Engineer: The binder covers a surface of helices and loops on a bacterial Co-chaperone DjlA N-terminal domain-containing protein.

The target sequence is: MSDSSTIGIHRALIFIMVVTSAADGDMSDRELSAIGESIRLLPVFADFDTDKIAQIANECVDLLQEESGLDTVLGLAKAALNPWRFRETAYALACEIAAMDGPLTNEENRLLELIRIELELGRLSAAAIERCVRARHTTVENANR

The starting antibody Fv is: VH: EVQLVQSGAEVKKPGESLKISCKGSGYVFILTDIHWVRQAPGQRLEWMGSISSLDGDPAYNQKFKDRFVFSLDTSVSTAYLQISSLKAEDTAVYYCARRKKYSFAYWGQGTTVTVSS VL: DIQMTQSPSSVSASVGDRVTITCSASQGISNYLNWYQQKPGKAPKLLIYHVSRLQSGVPSRFSGSGSGTDFTLTISSLQPEDFATYYCQYITNYVATFGGGTKLEIK

Backbone model:
């Protein structure tokens, strides 16, 4: 599945989640836990050492702080997400991270749109993923709004 | 560590202009919006609006649509608030803040602006 | 337009007292209601977000509650460093509305 000249699928998926969490220089324990919970039952991560999440997240944060860091991170992720279906997985994980702790902010909506465009997802695919994630985050509090 | 560092205090006369800077560090500047908040002496905090760090689009509270302009220079991770045709009622402390989800978790130290004859 | 009204506008209290500050919305709002502490000459500091969630580094003597139109901030045992002005805030994607503030003074 992975190309030996790329960062690999696991790193790419984690990079996309880190970008979406709007990292504050270091990943908080809450943000790292959210990433861990998002991937725990995913088949692509079945053989992944979850102890490496913090290391990979910090690598991403360091890259994001460099000149043109966002473009670099998204480019590295896109190159590693060769099988088209993993781009859908990446987008779903980004939406899950963004949906934490309430409705999407305008910042998160803009960022998810950028990720969609960079990963070359069509609007129908993205809308289906967004709707699925919204359904998973429905609460008694927000069900009638 | 996330920091928002604002430019120093300004003393101005009515009719002049000023430009307040807010430099962000310790986070990825382009991933978050910058918000501006005004506090006149002895008064409440007033949200003035925000600017998208990603696309540079400002959104103003209707009260602050005139004479107030938000801008960015992403190459130096800095947001700006420009106030033109200054009036005495513009005397206030101006804060920049960074939004995290649905709260302002990070604030600049404030820039005191005094407008007097 | 939703207005946020705080009461009382000021309160005098002694160290060790329990203090409750209220914030009322002019109509029902979602639970994106926050509390900030501001000391003279300083920027506001986030204390509580989403009605009742304590911001990191904030002492557990601070708590928040409420829903709909009525929200409260409670300090269970007042400390000398708690003398400040407290603001509630309702926030959406489009607006951020602050209450009028409550000044907490030492008796």
């Amino acid at each position: 599945m992975s190309d030996s000249s790329t960062i690999g699928i696991h790193r790419a998926l984690i990079f996309i989640m880190v970008v979406t969490s709007a990292a504050d220089g270091d990943m908080s324990d809450r943000e790292l836990s959210a990433i861990g919970e998002s991937i725990r039952l995913l088949p692509v991560f079945a053989d992944f050492d979850t102890d490496k999440i913090a290391q990979i997240a910090n690598e991403c944060v360091d890259l994001l702080q460099e000149e043109s860091g966002l473009d670099t991170v998204l480019g590295l992720a896109k190159a590693a997400l060769n099988p088209w279906r993993f781009r859908e997985t990446a987008y779903a994980l980004a939406c899950e991270i963004a949906a934490m702790d309430g409705p999407l902010t305008n910042e998160e909506n803009r960022l998810l749109e950028l990720i969609r465009i960079e990963l070359e997802l069509g609007r129908l695919s993205a809308a289906a993923i967004e709707r699925c994630v919204r359904a998973r985050h429905t609460t008694v509090e927000n069900a009638n709004r | 560590e996330v920091q928002l560092v604002q430019s120093g205090a300004e003393v101005k006369k009515p009719g002049e202009s000023l430009k307040i800077s807010c430099k962000g560090s310790g986070y990825v500047f382009i991933l978050t919006d910058i918000h501006w908040v005004r506090q006149a002496p002895g008064q409440r905090l007033e949200w003035m609006g925000s600017i998208s760090s990603l696309d540079g689009d400002p959104a103003y509270n209707q009260k602050f649509k005139d004479r107030f302009v938000f801008s960015l220079d992403t190459s130096v991770s800095t947001a700006y608030l420009q106030i033109s045709s200054l009036k005495a009622e513009d005397t206030a402390v101006y804060y920049c803040a960074r939004r995290k989800k649905y709260s302002f978790a990070y604030w600049g130290q404030g820039t005191t602006v005094t407008v007097s004859s | 337009d939703i207005q946020m009204t705080q009461s009382p506008s000021s309160v005098s209290a002694s160290v060790g007292d329990r203090v409750t500050i209220t914030c009322s919305a002019s109509q029902g709002i979602s639970n994106y209601l926050n509390w900030y502490q501001q000391k003279p000459g300083k920027a506001p500091k986030l204390l509580i977000y989403h009605v009742s969630r304590l911001q990191s580094g904030v002492p557990s003597r601070f708590s928040g509650s409420g829903s709909g139109t009525d929200f409260t901030l409670t300090i269970s045992s007042l400390q000398p460093e708690d003398f400040a002005t407290y603001y509630c805030q309702y926030i959406t994607n489009y607006v951020a509305t602050f209450g009028g503030g409550t000044k907490l003074e030492i008796k």

What is that surface like?

Analyst: It has a hydrophobic patch around Ala22 and Leu64, and an acidic stretch from Asp101 to Glu108, with Arg110 nearby. Numbering is sequential along each chain. Binder residues carry VH or VL, and the others belong to the target. All structures and binding outcomes here are computed, not measured. Each trial is compared with the template, the best design so far.

Engineer: Would VH Tyr102His, VL Ser30Asp and VL Arg53Pro together be expected to raise or lower binding?

Analyst: Raise it, the prediction says, so this becomes the template. VH His102 stays against Pro103 and Thr105, keeping the hydrogen bond to the Pro103 backbone but losing the one to Leu104. VL Asp30 brushes Arg145, while VL position 53 makes no lasting contact either way. VH Asp33 loses both its salt bridge with Arg110 and its like-charge encounter with Glu107. No single change can take the credit.

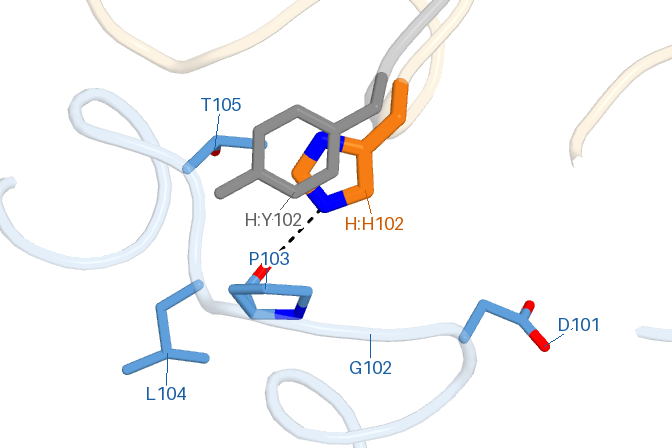
VH Tyr102His beside Pro103, Leu104 and Thr105, with the old side chain gray, the new one orange and target residues blue. Throughout, dashed lines are the polar contacts of just the one model drawn; the text follows the consensus of the predictions, so the two can differ.

Engineer: What does VH Asp33Ala do to complex formation?

Analyst: It is predicted to favour it, and the change joins the template. The aspartate only grazes Glu107, whereas alanine rests against it. Removing a negative charge beside a glutamate plausibly helps. VH Arg98 also gains a hydrogen bond to the Asp24 backbone, although VH Ser53 and VH Leu54 lose theirs to Glu107.

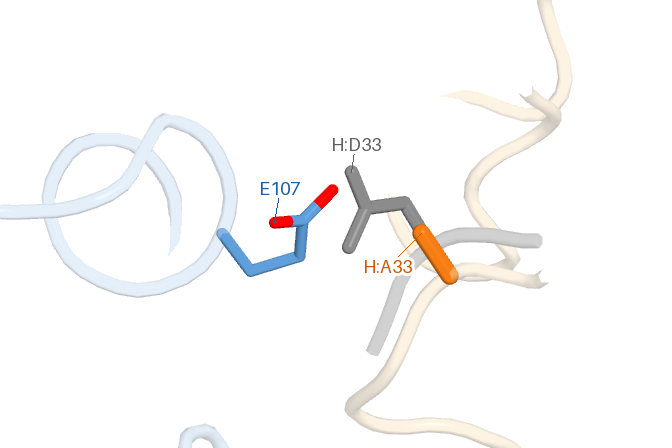
VH Asp33Ala beside Glu107.

Engineer: Hypothetically, would VL Ala96Val make the binder better or worse?

Analyst: Neither, to any clear degree, in the model, so the template stands. Both side chains stay off the target, and a new contact between VH Leu54 and Leu114 brings no evident benefit.

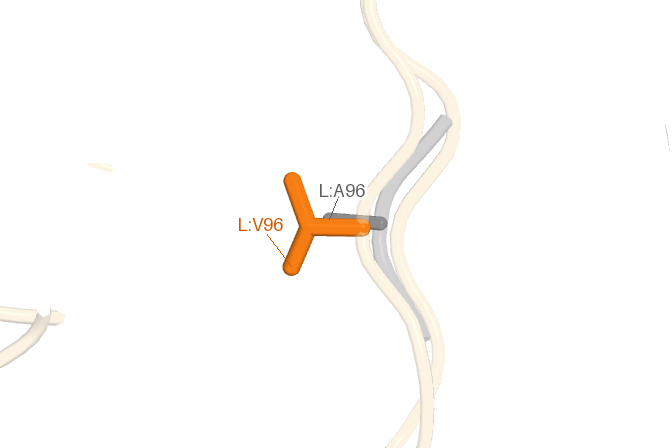
VL Ala96Val, with no target residue close enough to draw.

Engineer: Is a variant with VH Lys100Tyr and VH His102Lys expected to keep, gain or lose binding?

Analyst: It is expected to lose a great deal, and is set aside. In the template, VH Lys100 forms salt bridges with Asp26 and Glu31, despite nearby Arg30, and VH His102 bonds to the Pro103 backbone. Tyrosine cannot supply that positive charge, which may matter. But the variant has no reliable modelled placement, and the two effects cannot be separated.

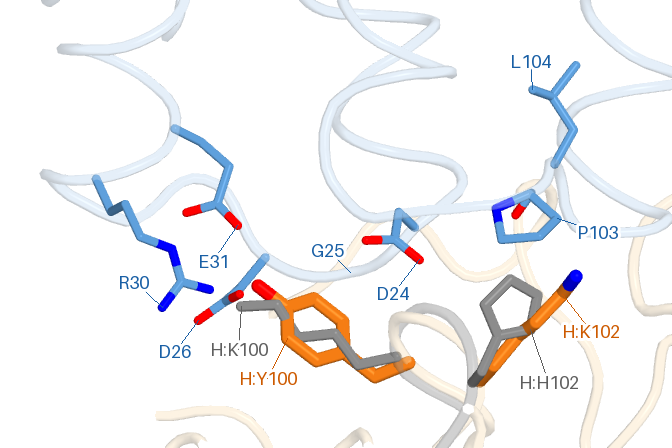
VH Lys100Tyr and VH His102Lys laid onto the template's pose, near Asp26, Arg30, Glu31 and Pro103.

Engineer: Would VH Ala33Arg raise or lower binding?

Analyst: Lower it, according to the model, so alanine stays. Arginine keeps the contact with Glu107 and adds a salt bridge, so the contacts alone do not explain the loss. Perhaps fitting a long, charged side chain here costs more than the pairing returns.

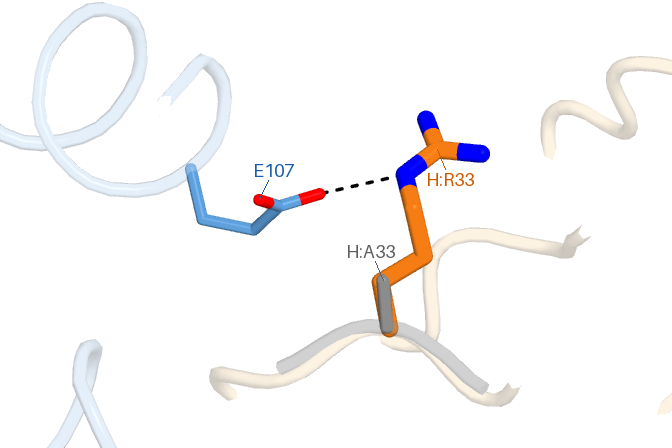
VH Ala33Arg beside Glu107.

Engineer: How does VH His102Tyr affect complex formation?

Analyst: The prediction disfavours it, and histidine remains. The restored tyrosine lies against Pro103 and Thr105, but bonds to the backbone of Leu104 instead of Pro103. Its larger ring may fit this loop less comfortably. This suggests that histidine contributes to the first trial's gain, although the background now differs.

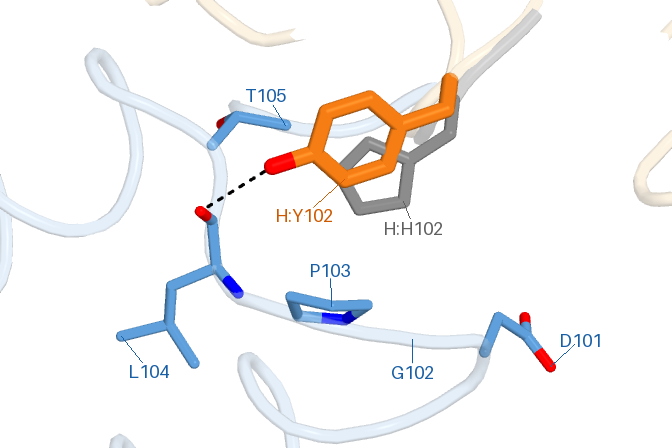
VH His102Tyr beside Pro103, Leu104 and Thr105.

Engineer: Would VH Gly26Ala, VH Val28Ile and VL Tyr32Lys make the binder better or worse?

Analyst: Worse, as modelled, and none is kept. VH Val28 sits against Ala22 and Leu64, VL Tyr32 lies on Pro103, and VH Gly26 skims Asp26. Their replacements all lose touch with the target, and VH Arg98 loses its bond to Asp24. VH Tyr27 gains a contact with Val61, but the lost nonpolar packing probably outweighs it.

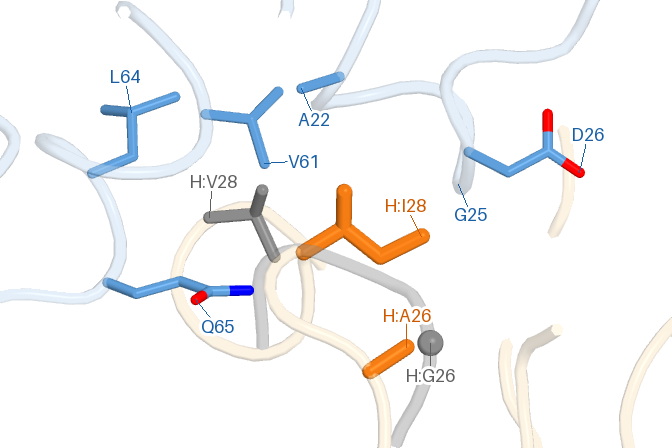
VH Val28Ile and VH Gly26Ala near Ala22, Asp26, Val61 and Leu64.

Engineer: Does VH Leu31Ile keep, gain or lose binding?

Analyst: It is predicted to lose binding, so leucine stays. Leucine nestles among Val19, Ala22, Ala23 and Leu70. Isoleucine trades Val19 for Leu111, and VH Lys100 loses its salt bridge with Asp26. The two side chains are equal in size, so branching closer to the backbone seems to suit this hydrophobic patch less well.

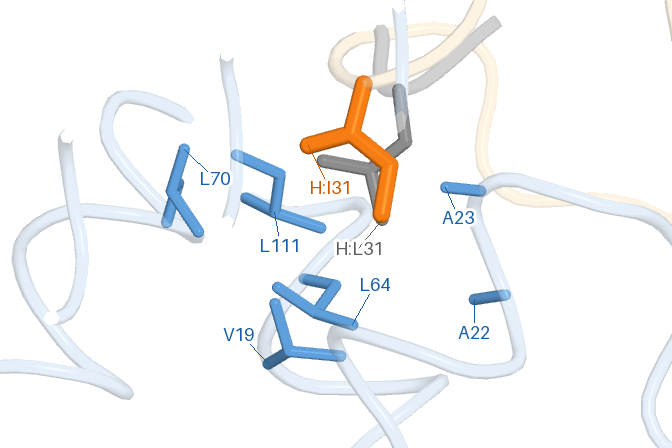
VH Leu31Ile among Val19, Ala22, Ala23, Leu70 and Leu111.

Engineer: Would VL Ile91Met raise or lower binding?

Analyst: Raise it, in the prediction, and it enters the template. Neither side chain holds a contact with the target. Elsewhere, VH Arg99 now meets Thr105 and forms a salt bridge with Glu107, while VL Asp30 settles against Arg145. The effect looks indirect, perhaps through how the flexible methionine lets neighbouring loops sit.

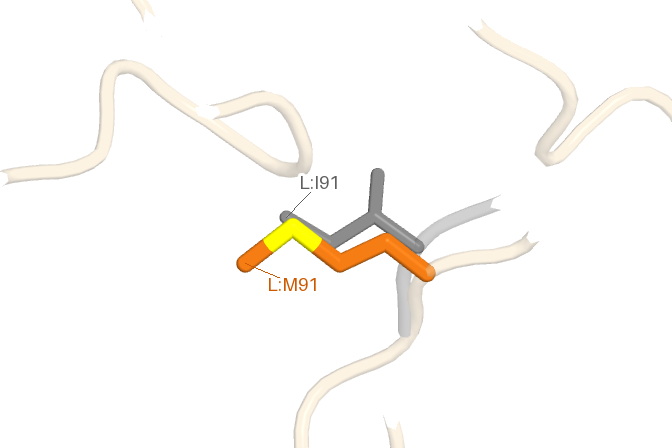
VL Ile91Met, with no target residue close enough to draw.

Engineer: What do VH His102Met and VL Pro53Arg do to complex formation?

Analyst: They are predicted to favour it, and both are carried forward. Methionine keeps the contacts with Pro103 and Thr105 without histidine's hydrogen bond, so that bond appears dispensable. A pliable nonpolar chain may suit this surface. The restored VL Arg53 just reaches Asp101, VH Lys101 gains contact with Gly102, and VL Asn31 bonds to Glu141. Either change could be responsible.

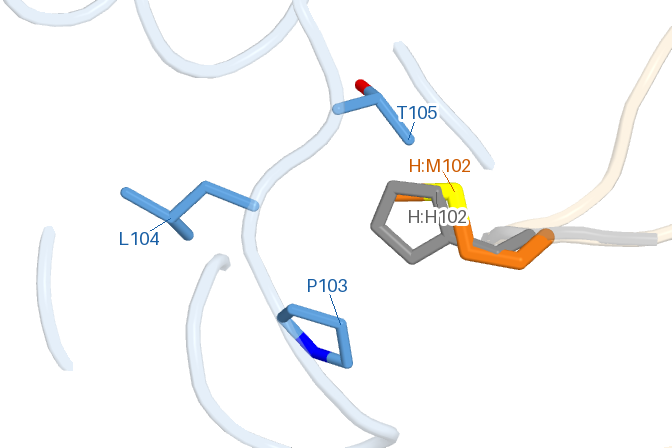
VH His102Met beside Pro103, Leu104 and Thr105.

Engineer: Would VL Arg53Tyr make the binder better or worse?

Analyst: Neither, as predicted binding is about level, and the template keeps arginine. Tyrosine gives up the faint contact with Asp101, which therefore seems to count for little. That hints at methionine as the source of the previous gain, without establishing it.

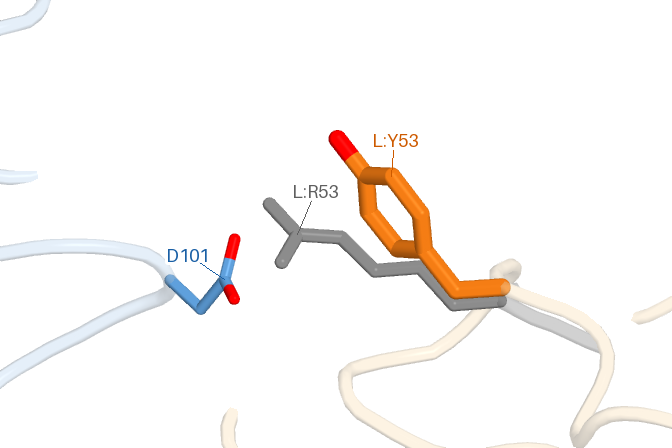
VL Arg53Tyr near Asp101.

Engineer: With VH Leu31Val, VH Lys101Ser and VL Asn93Pro, is binding kept, gained or lost?

Analyst: Largely lost, in the prediction, so the template stands. VH Lys101 normally pairs with Glu108 and bonds to the backbones of Ala98, Gly102 and Pro103, and serine lacks its reach and charge. Proline cannot reproduce the hydrogen bonding of VL Asn93 to Leu104 and Asn106, and valine offers the hydrophobic patch less than leucine. Any of these could matter, but the model settles on no dependable arrangement.

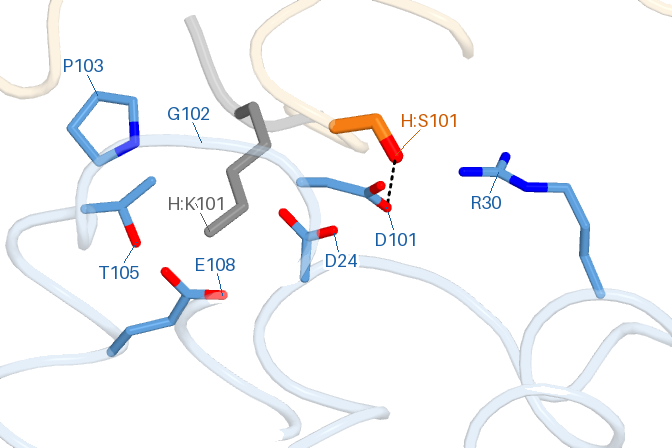
VH Lys101Ser near Asp24, Asp101, Gly102, Pro103 and Glu108.

Engineer: Would VH Leu31Ile, VH Thr32Met and VH Arg98Asn raise or lower binding?

Analyst: Lower it sharply, the model says, and none is adopted. The binder shifts on the target. VH Ile31 keeps Ala22 and gains Leu111, but leaves Val19, Ala23 and Leu70. VH Met32 loses threonine's contact with Ala23, and VH Asn98 lacks arginine's bonds to the Asp24 and Gly25 backbones. Isoleucine is already unfavourable alone, and the other changes may deepen the loss.

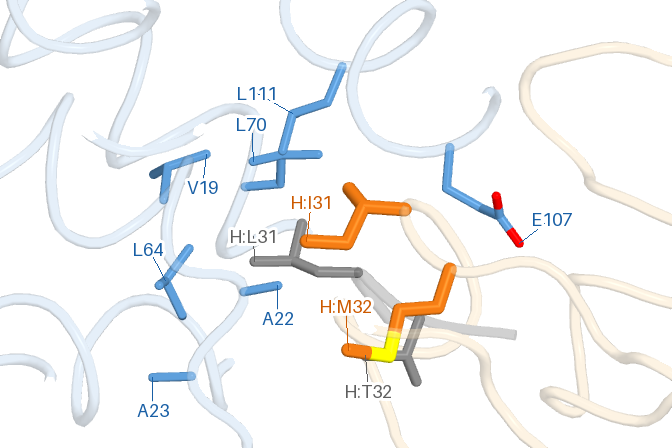
VH Leu31Ile and VH Thr32Met near Val19, Ala22, Ala23, Leu70 and Glu107.

Engineer: How does VH Lys100Asn affect complex formation?

Analyst: It is predicted to disfavour it, so lysine stays. The salt bridge with Glu31 disappears, and the shorter, neutral asparagine only skims Asp24 and Asp26. VH Thr32 also loses Ala23. This single change supports the idea that these acidic residues favour a long, positive partner.

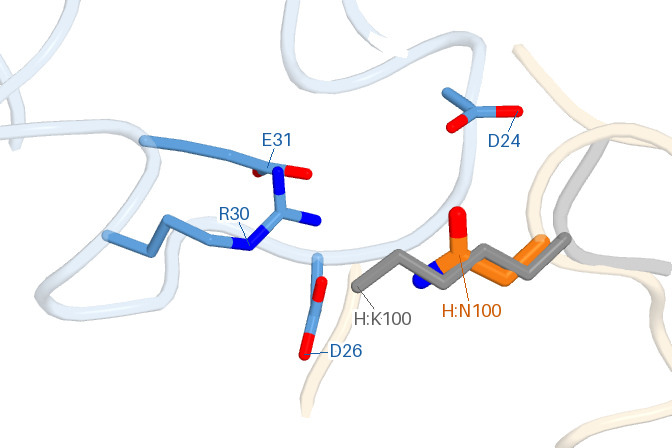
VH Lys100Asn near Asp24, Asp26, Arg30 and Glu31.

Engineer: Would VH Ile30Val, VH Leu31Tyr and VH Lys101Glu make the binder better or worse?

Analyst: Far worse, by prediction, and the template is unchanged. VH Ile30 has only marginal contact with Leu64 and Leu70, but tyrosine may crowd the patch that VH Leu31 occupies. Glutamate would put a negative charge where VH Lys101 faces Asp24, Asp101, Glu108 and backbone oxygens. These remain inferences, since no trustworthy complex emerges.

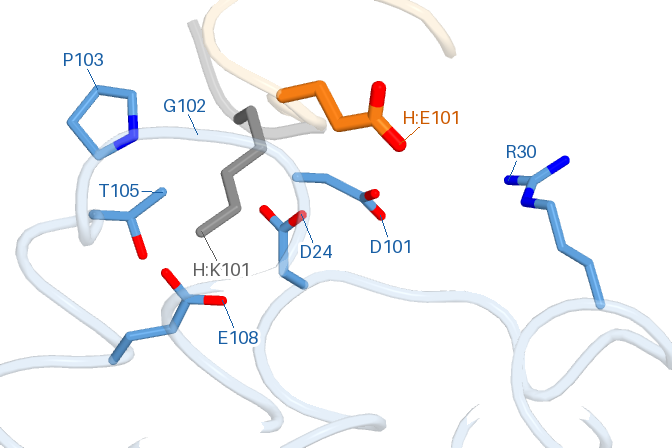
VH Lys101Glu laid onto the template's pose, near Asp24, Asp101, Pro103 and Glu108.

Engineer: Does VH Ala33His keep, gain or lose binding?

Analyst: It is expected to lose heavily, so alanine is retained. Histidine touches Asn106 as well as Glu107, and VH His35 gains a hydrogen bond to Glu107, so the contacts do not account for the drop. With aspartate, arginine and histidine all trailing alanine, limited room for a larger polar group is a reasonable inference.

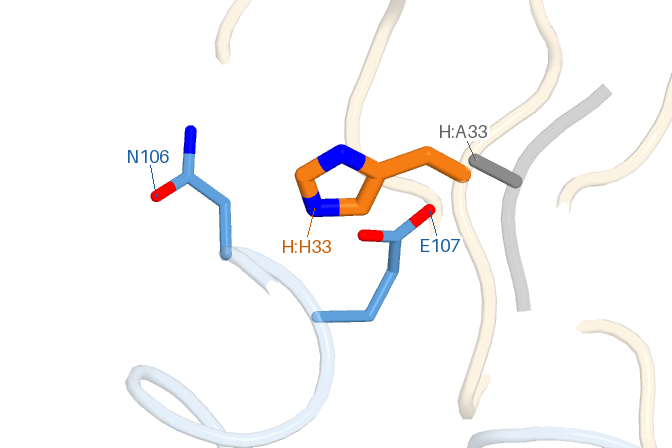
VH Ala33His beside Asn106 and Glu107.

Engineer: Which design comes out best overall?

Analyst: The current template, which is predicted to bind far better than the start, with a confidently modelled interface. It carries VH Asp33Ala, VH Tyr102Met, VL Ser30Asp and VL Ile91Met, while VL position 53 is back to arginine.

Its sequence is: VH: EVQLVQSGAEVKKPGESLKISCKGSGYVFILTAIHWVRQAPGQRLEWMGSISSLDGDPAYNQKFKDRFVFSLDTSVSTAYLQISSLKAEDTAVYYCARRKKMSFAYWGQGTTVTVSS VL: DIQMTQSPSSVSASVGDRVTITCSASQGIDNYLNWYQQKPGKAPKLLIYHVSRLQSGVPSRFSGSGSGTDFTLTISSLQPEDFATYYCQYMTNYVATFGGGTKLEIK

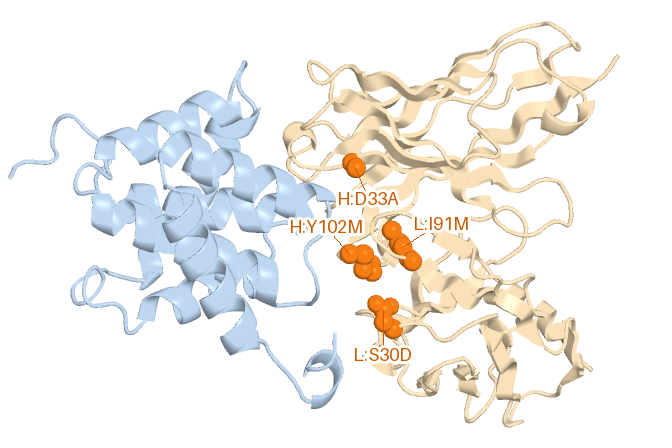
The whole final complex, with the target pale blue, the binder pale orange and side chains that differ from the start as orange spheres.

Engineer: What does this target want from a binder?

Analyst: The predictions favour nonpolar side chains of the right shape on the hydrophobic patch, with leucine at VH 31 and, less certainly, valine at VH 28. They favour long, positive side chains toward the acidic residues and exposed backbone: VH Arg98 at Asp24 and Gly25, VH Arg99 at Glu107, VH Lys100 at Glu31 and VH Lys101 at Glu108. Of these, only VH Lys100 is tested alone.

Around Pro103 to Asn106, the favoured design offers VH Met102 and VL Tyr32 for packing and VL Asn93 for hydrogen bonds. Its VH Asp55 and VL Asp30 pair with Arg110 and Arg145. VH 33 does best as a small, neutral alanine, and methionine at VL 91 appears to help indirectly.

The predictions argue against bulk or charge at VH 33, isoleucine at VH 31, tyrosine at VH 102, and removing the positive charges that face the target's acidic loops.